The starting design was a 69-residue minibinder that laid two helices against a transposase IS4-like domain-containing protein from Eubacteriales. All structures and binding outcomes described here were predicted computationally, not measured.

Target sequence: MTWYKEYYAGESIAGKKERIKWKILHHAGQIEIYVIAVSSSPGNLLDIIPSWELMQKYYPKSELLIVGVDKGYENAMELAGMIVMDVYQKTGDFKVREYFLEKHREQLRKGHKWKSCS

Starting design: NKFTKAELAELRRRAMKALKAYVAAWNRIRKAKGVGGVPPSEIPSDAEIERLYRALERELKAYFNALAQ

In silico complex, binder last:
């Protein structure tokens, strides 16, 4: 499971997003927390996954790229729509998977470059 | 051919509604393949997915074309 560096957080949890991420990474239970992930399905835009599904031992997490987190399903759905709109505004299409995979790659390259130089 | 603030807000609302409908339909498909499942009547058909996709495409284009004015 990989987290997009600039992942989106719902307004109600924006001040707690790093704690919420830490809890998900350490399999700590959280009520009403949903992640928004880049979908592997060719027709879909984004998956909305309850955090408690990610706690299941056999859940396939290795290919997930998390781009958002929110409290409550309806809030997560709203956030997912806003993410797609943000991508469309920036690119002129809604190829959301391609957008985030490329941005994630660019951010990893920049991060490695700075670590190497400093 | 400028759009009023009210017209842009309505176009944004329609685009958001279409986005939510399409994402929700795919999330029902994803959930149906997992533990617990959903009733078969809640699983969208291929035809429904195609209709929702076309509505999404139409509403997104309409909103962003209006913004570009």
């Amino acid at each position: 499971m990989t987290w997009y560096k600039e992942y989106y957080a719902g307004e109600s949890i924006a001040g707690k997003k790093e704690r919420i991420k830490w809890k998900i990474l350490h399999h700590a239970g959280q009520i009403e927390i949903y992640v928004i992930a880049v979908s592997s399905s060719p027709g879909n835009l984004l998956d909305i996954i309850p955090s408690w599904e990610l706690m299941q031992k056999y859940y396939p997490k290795s290919e997930l790229l998390i781009v958002g987190v929110d409290k409550g399903y309806e809030n997560a759905m709203e956030l997912a729509g806003m993410i797609v709109m943000d991508v469309y505004q920036k690119t002129g299409d809604f190829k959301v998977r391609e957008y985030f995979l490329e941005k994630h790659r660019e951010q990893l390259r920049k991060g490695h470059k700075w670590k190497s130089c400093s | 051919n400028k759009f009023t603030k009210a017209e842009l807000a309505e176009l944004r609302r329609r685009a958001m509604k279409a986005l939510k409908a399409y994402v929700a339909a795919w999330n029902r498909i994803r959930k149906a393949k997992g533990v617990g499942g959903v009733p078969p009547s809640e699983i969208p058909s291929d035809a429904e997915i195609e209709r929702l996709y076309r509505a999404l495409e139409r509403e997104l284009k309409a909103y962003f074309n209006a913004l570009a004015q």

On the binder's first helix, M16, L19 and K20 faced the target's helical stretch from M77 to M85. Further along, Y22 and W26 met the target loop around G43, while N27 and R30 reached the target strand at I48. The second helix covered target M85, Y88 and F94, chiefly through L60 and F64. Each variant was compared with the best design up to that point, termed the parent sequence.

With R to F installed at position 30, the design was predicted to be an inferior binder. Arginine had formed a salt bridge with target E53 and a hydrogen bond to the backbone of target I48. Phenylalanine lay against target D47 and I49 but could supply neither polar interaction, which probably explained the decline.

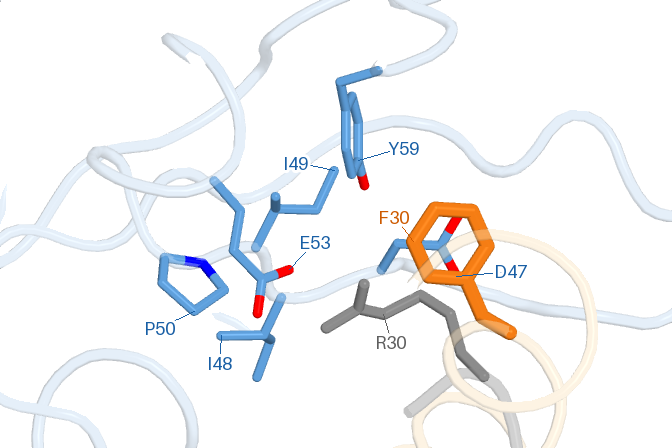
R to F at position 30 near target D47, I48, I49 and E53, with the old side chain gray, the new one orange and target residues blue. The close-ups each come from a single predicted structure, whose polar contacts are dashed; the description keeps to bonds found in a majority of the models.

For M to I at position 16, predicted affinity worsened sharply. Methionine had stretched across target E78, G81, M82 and M85, whereas isoleucine reached only M85, and binder N27 lost its hydrogen bond to the target strand. Glycine leaves a hollow on a helix surface, and the long, flexible methionine plausibly filled it better than a branched side chain could.

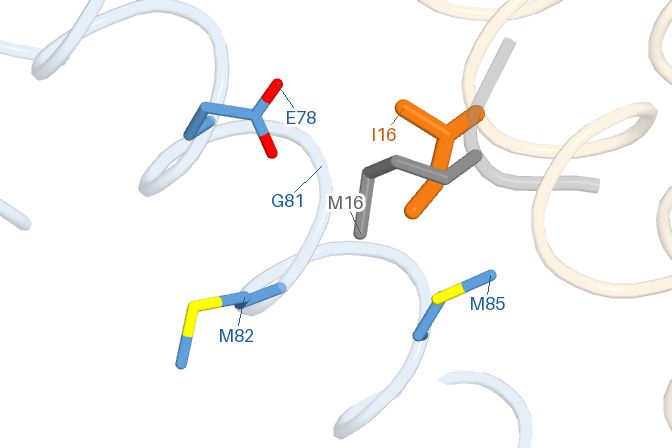
M to I at position 16, with target E78, G81, M82 and M85.

Under the F to A swap at position 64, the modelled interaction was disfavoured. The ring had spanned target M85, Y88 and Q89. Alanine retained only Y88, presumably leaving much of that surface uncovered.

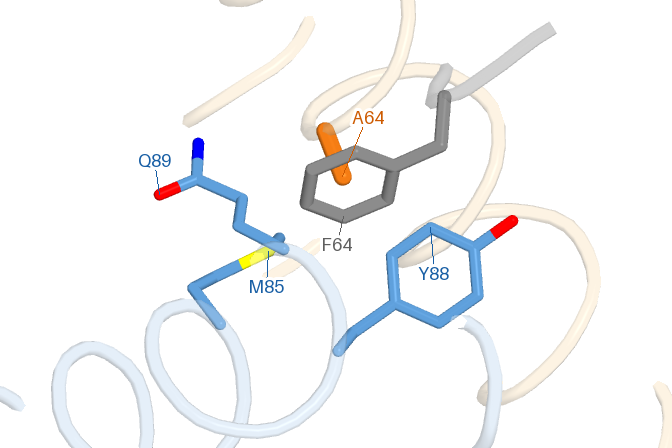
F to A at position 64, with target M85, Y88 and Q89.

The variant with L to Y at position 19 was expected to bind far more weakly than the parent sequence. Tyrosine kept target G81 and V84 but exchanged M85 for A80. Binder V23 and N27 both lost hold of target I48, with N27 bonding to target Y73 instead. The ring may have been too bulky here, displacing the helix.

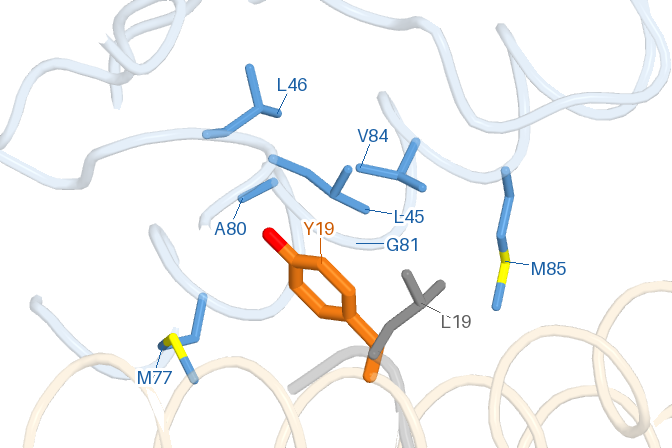
L to Y at position 19, with target A80, G81, V84 and M85.

With N to M at position 27, the design was predicted to be a superior binder. Asparagine's hydrogen bond to the backbone of target I48 gave way to nonpolar contact with that residue. Binder R30 also released that backbone and bonded to target Y59. Burying hydrophobic surface seemed to outweigh the lost bonds, and this variant became the parent sequence.

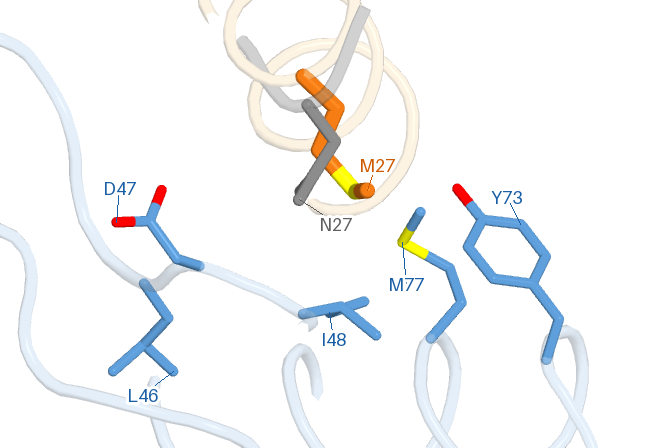
N to M at position 27, with target D47, I48 and Y73.

On swapping L to V at position 60, computed affinity improved. Valine kept target Y88 and F94 and added M85, while binder K61 reached target Y88 and binder Y53 left target F94. The shorter side chain may have let this end of the helix settle closer. V60 was carried forward alongside M27.

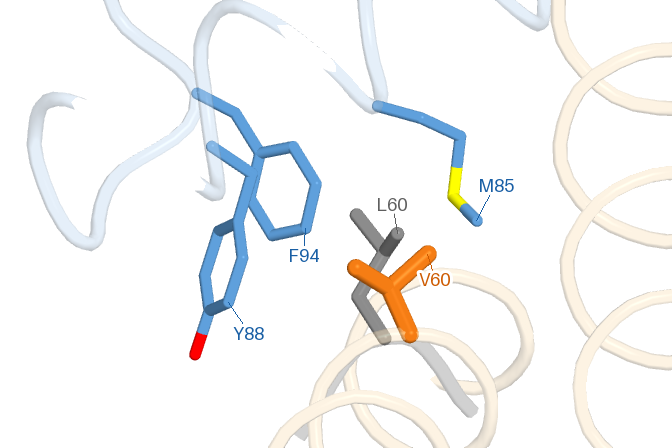
L to V at position 60, with target M85, Y88 and F94.

Under V to F at position 23, the predicted interaction was essentially unaffected. Valine had touched only target M77 in the parent sequence, and the ring added I48, A80, G81 and V84. However, binder Y22 and W26 lost their packing against target G43, perhaps cancelling the gain. Valine was retained.

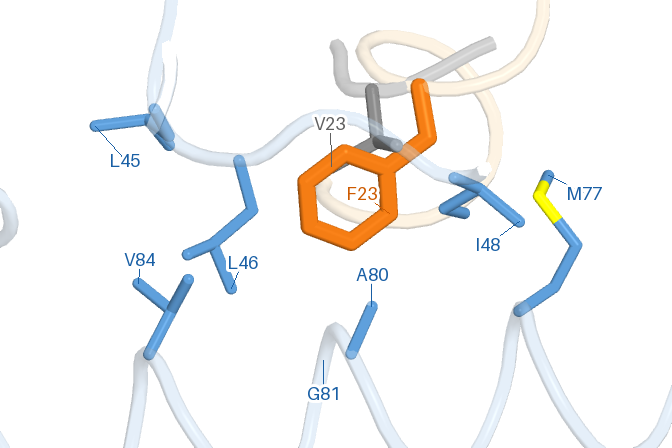
V to F at position 23, with target I48, M77, A80, G81 and V84.

The variant with W to M at position 26 was expected to bind more weakly. Both side chains met target G43 and N44, although binder R30 switched its salt bridge from target E53 to D47. The broad, rigid indole may have covered the loop better, but the contacts alone did not establish a cause.

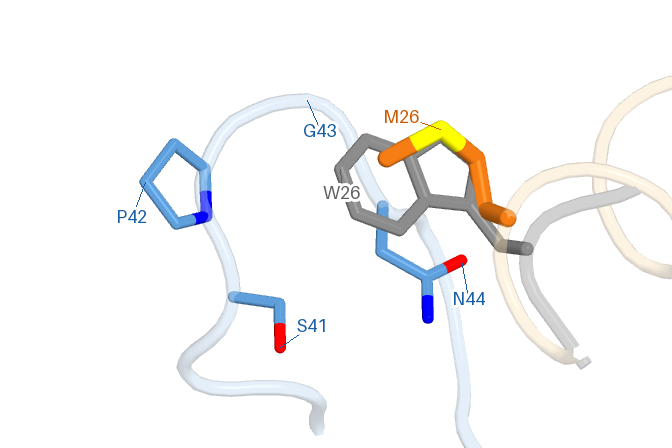
W to M at position 26, with target S41, P42, G43 and N44.

With K to P at position 2, the design was predicted to be an equivalent binder. This loop position made no lasting contact with the target in either form, and the swap was not kept.

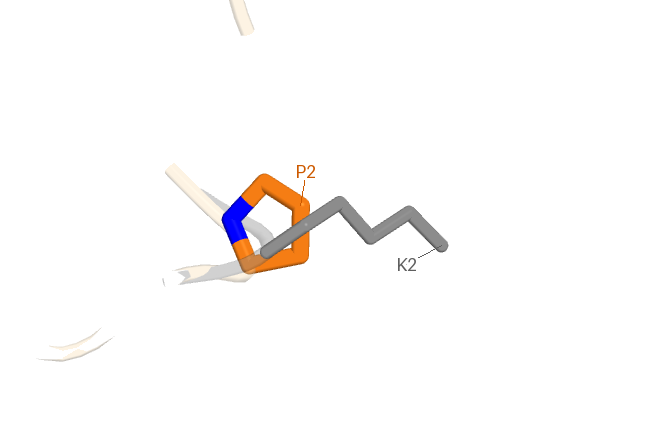
K to P at position 2, with no target residue near enough to be drawn.

For K to R at position 61, modelled affinity was maintained. Both long, positively charged side chains rested against target Y88 and appeared interchangeable, so lysine stayed.

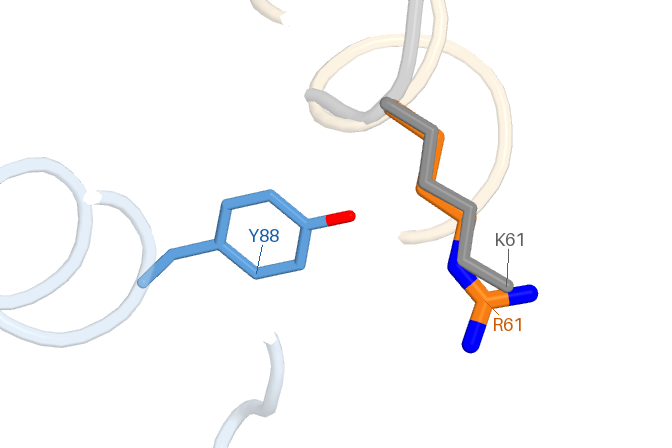
K to R at position 61, with target Y88.

Under A to Y at position 15, the computed interaction was disfavoured. Alanine had touched target M85, and tyrosine added V84 and G81, including a hydrogen bond to the G81 backbone. Yet binder L19 lost target G81 and M85, and binder M16 lost target M82, as both picked up target M77. The ring apparently crowded its neighbours out of their places.

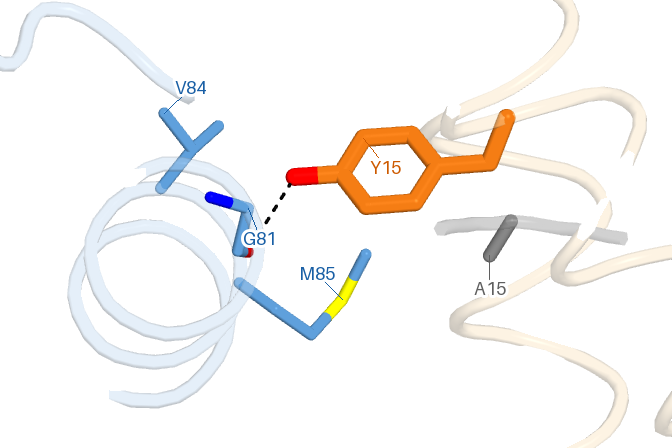
A to Y at position 15, with target G81, V84 and M85.

The variant with F to V at position 64 was expected to bind less tightly than the parent sequence. Like alanine, valine held target Y88 but lost M85 and Q89, and binder K61 also parted from target Y88. Hydrophobic character without sufficient reach seemed inadequate.

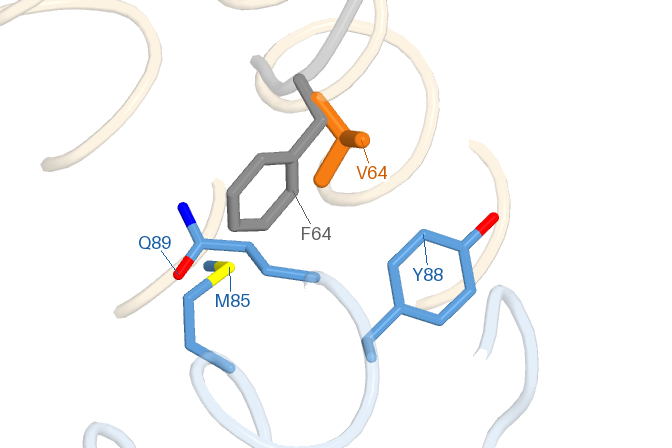
F to V at position 64, with target M85, Y88 and Q89.

With F to R at position 64, the design was predicted to be a poorer binder. Arginine reached target Y88 and Q89 and hydrogen-bonded to the Q89 backbone, but lost M85. The new bond probably could not repay the loss of the ring's nonpolar packing.

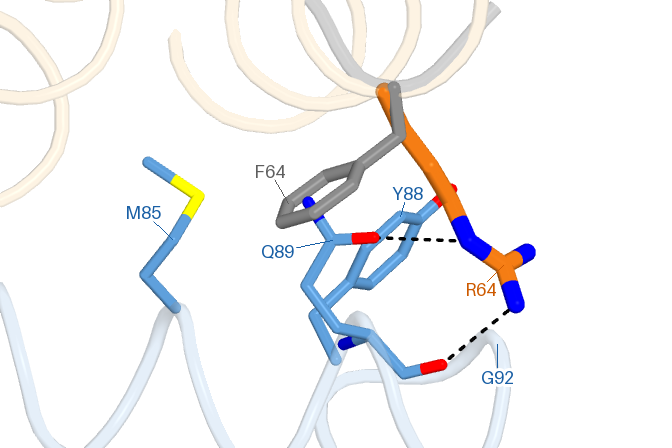
F to R at position 64, with target M85, Y88, Q89 and G92.

After A to Y at position 24, predicted affinity was about the same. Alanine had only grazed target M77, whereas tyrosine lay firmly against it. Binder M27 meanwhile traded target I48 for Y73, and binder R30 lost its bond to target Y59. These changes may have offset one another, and alanine remained.

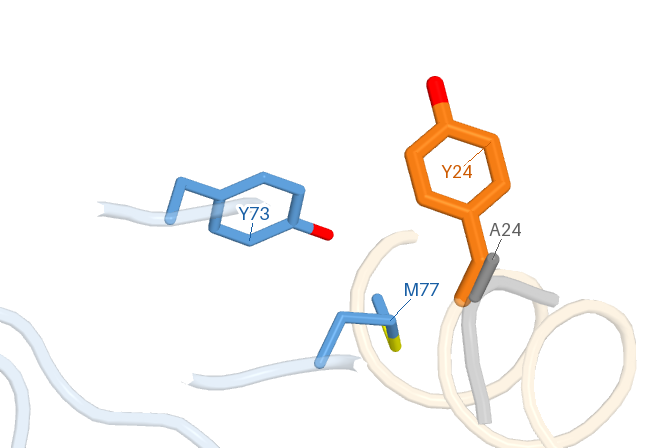
A to Y at position 24, with target Y73 and M77.

Under F to W at position 64, the modelled interaction was disfavoured. Tryptophan met target M85, Y88 and Q89 just as phenylalanine had, so the contacts did not explain the result. The larger ring may have fitted the same surface less comfortably.

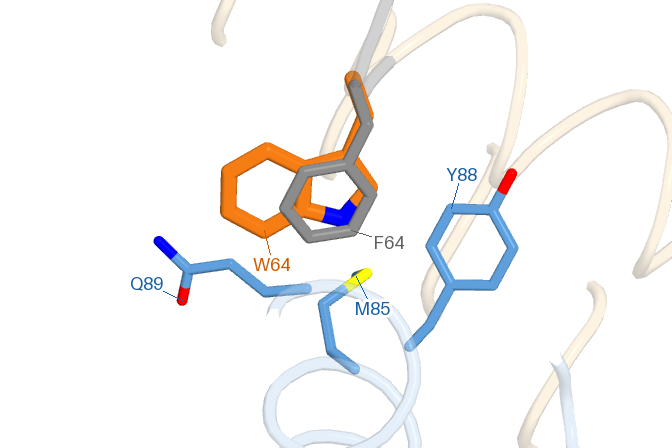
F to W at position 64, with target M85, Y88 and Q89.

The variant with Y to F at position 63 was expected to bind about as tightly as the parent sequence. Either ring leaned on target M85, suggesting that the hydroxyl contributed little. Binder W26 gained contact with target P42 without evident benefit, and the swap was not adopted.

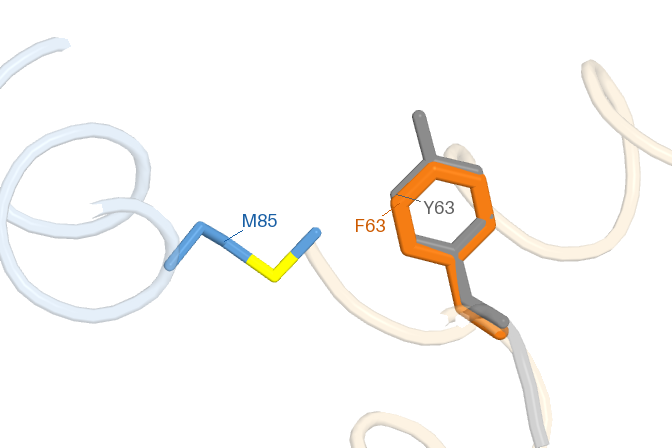
Y to F at position 63, with target M85.

The best design overall combined N to M at position 27 with L to V at position 60. It was predicted to bind far better than the starting design, and its interface was modelled with confidence.

Final design: NKFTKAELAELRRRAMKALKAYVAAWMRIRKAKGVGGVPPSEIPSDAEIERLYRALEREVKAYFNALAQ

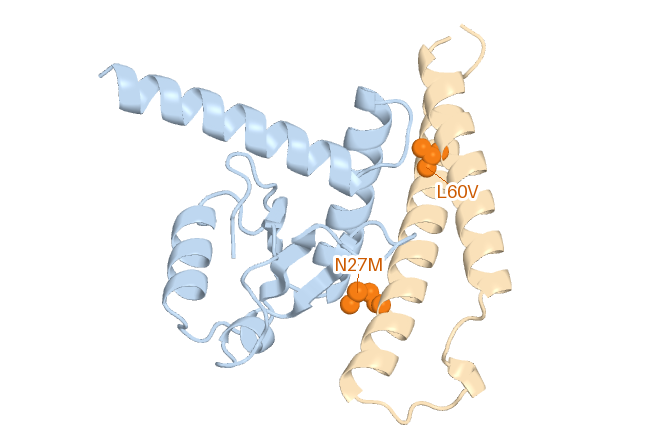
The final complex, with the target pale blue, the binder pale orange and the side chains that differ from the start as orange spheres.

Taken together, the predictions favoured closely fitted nonpolar side chains along the target surface from G81 to F94. On the binder, this meant flexible methionine at position 16, leucine at 19, compact valine at 60 and phenylalanine at 64, where smaller, charged and larger replacements all fared worse. Toward the target's strand and G43 loop, they favoured methionine at 27 against target I48, tryptophan at 26 over the loop, and arginine at 30 within reach of target E53 and Y59.

The swaps most to be avoided were branched isoleucine at 16 and bulky tyrosine at 19, and position 15 was also better left small. Positions 2, 23, 24, 61 and 63 tolerated the swaps tried without predicted gain. Extra contacts from a large ring brought no predicted benefit when neighbouring residues lost their own.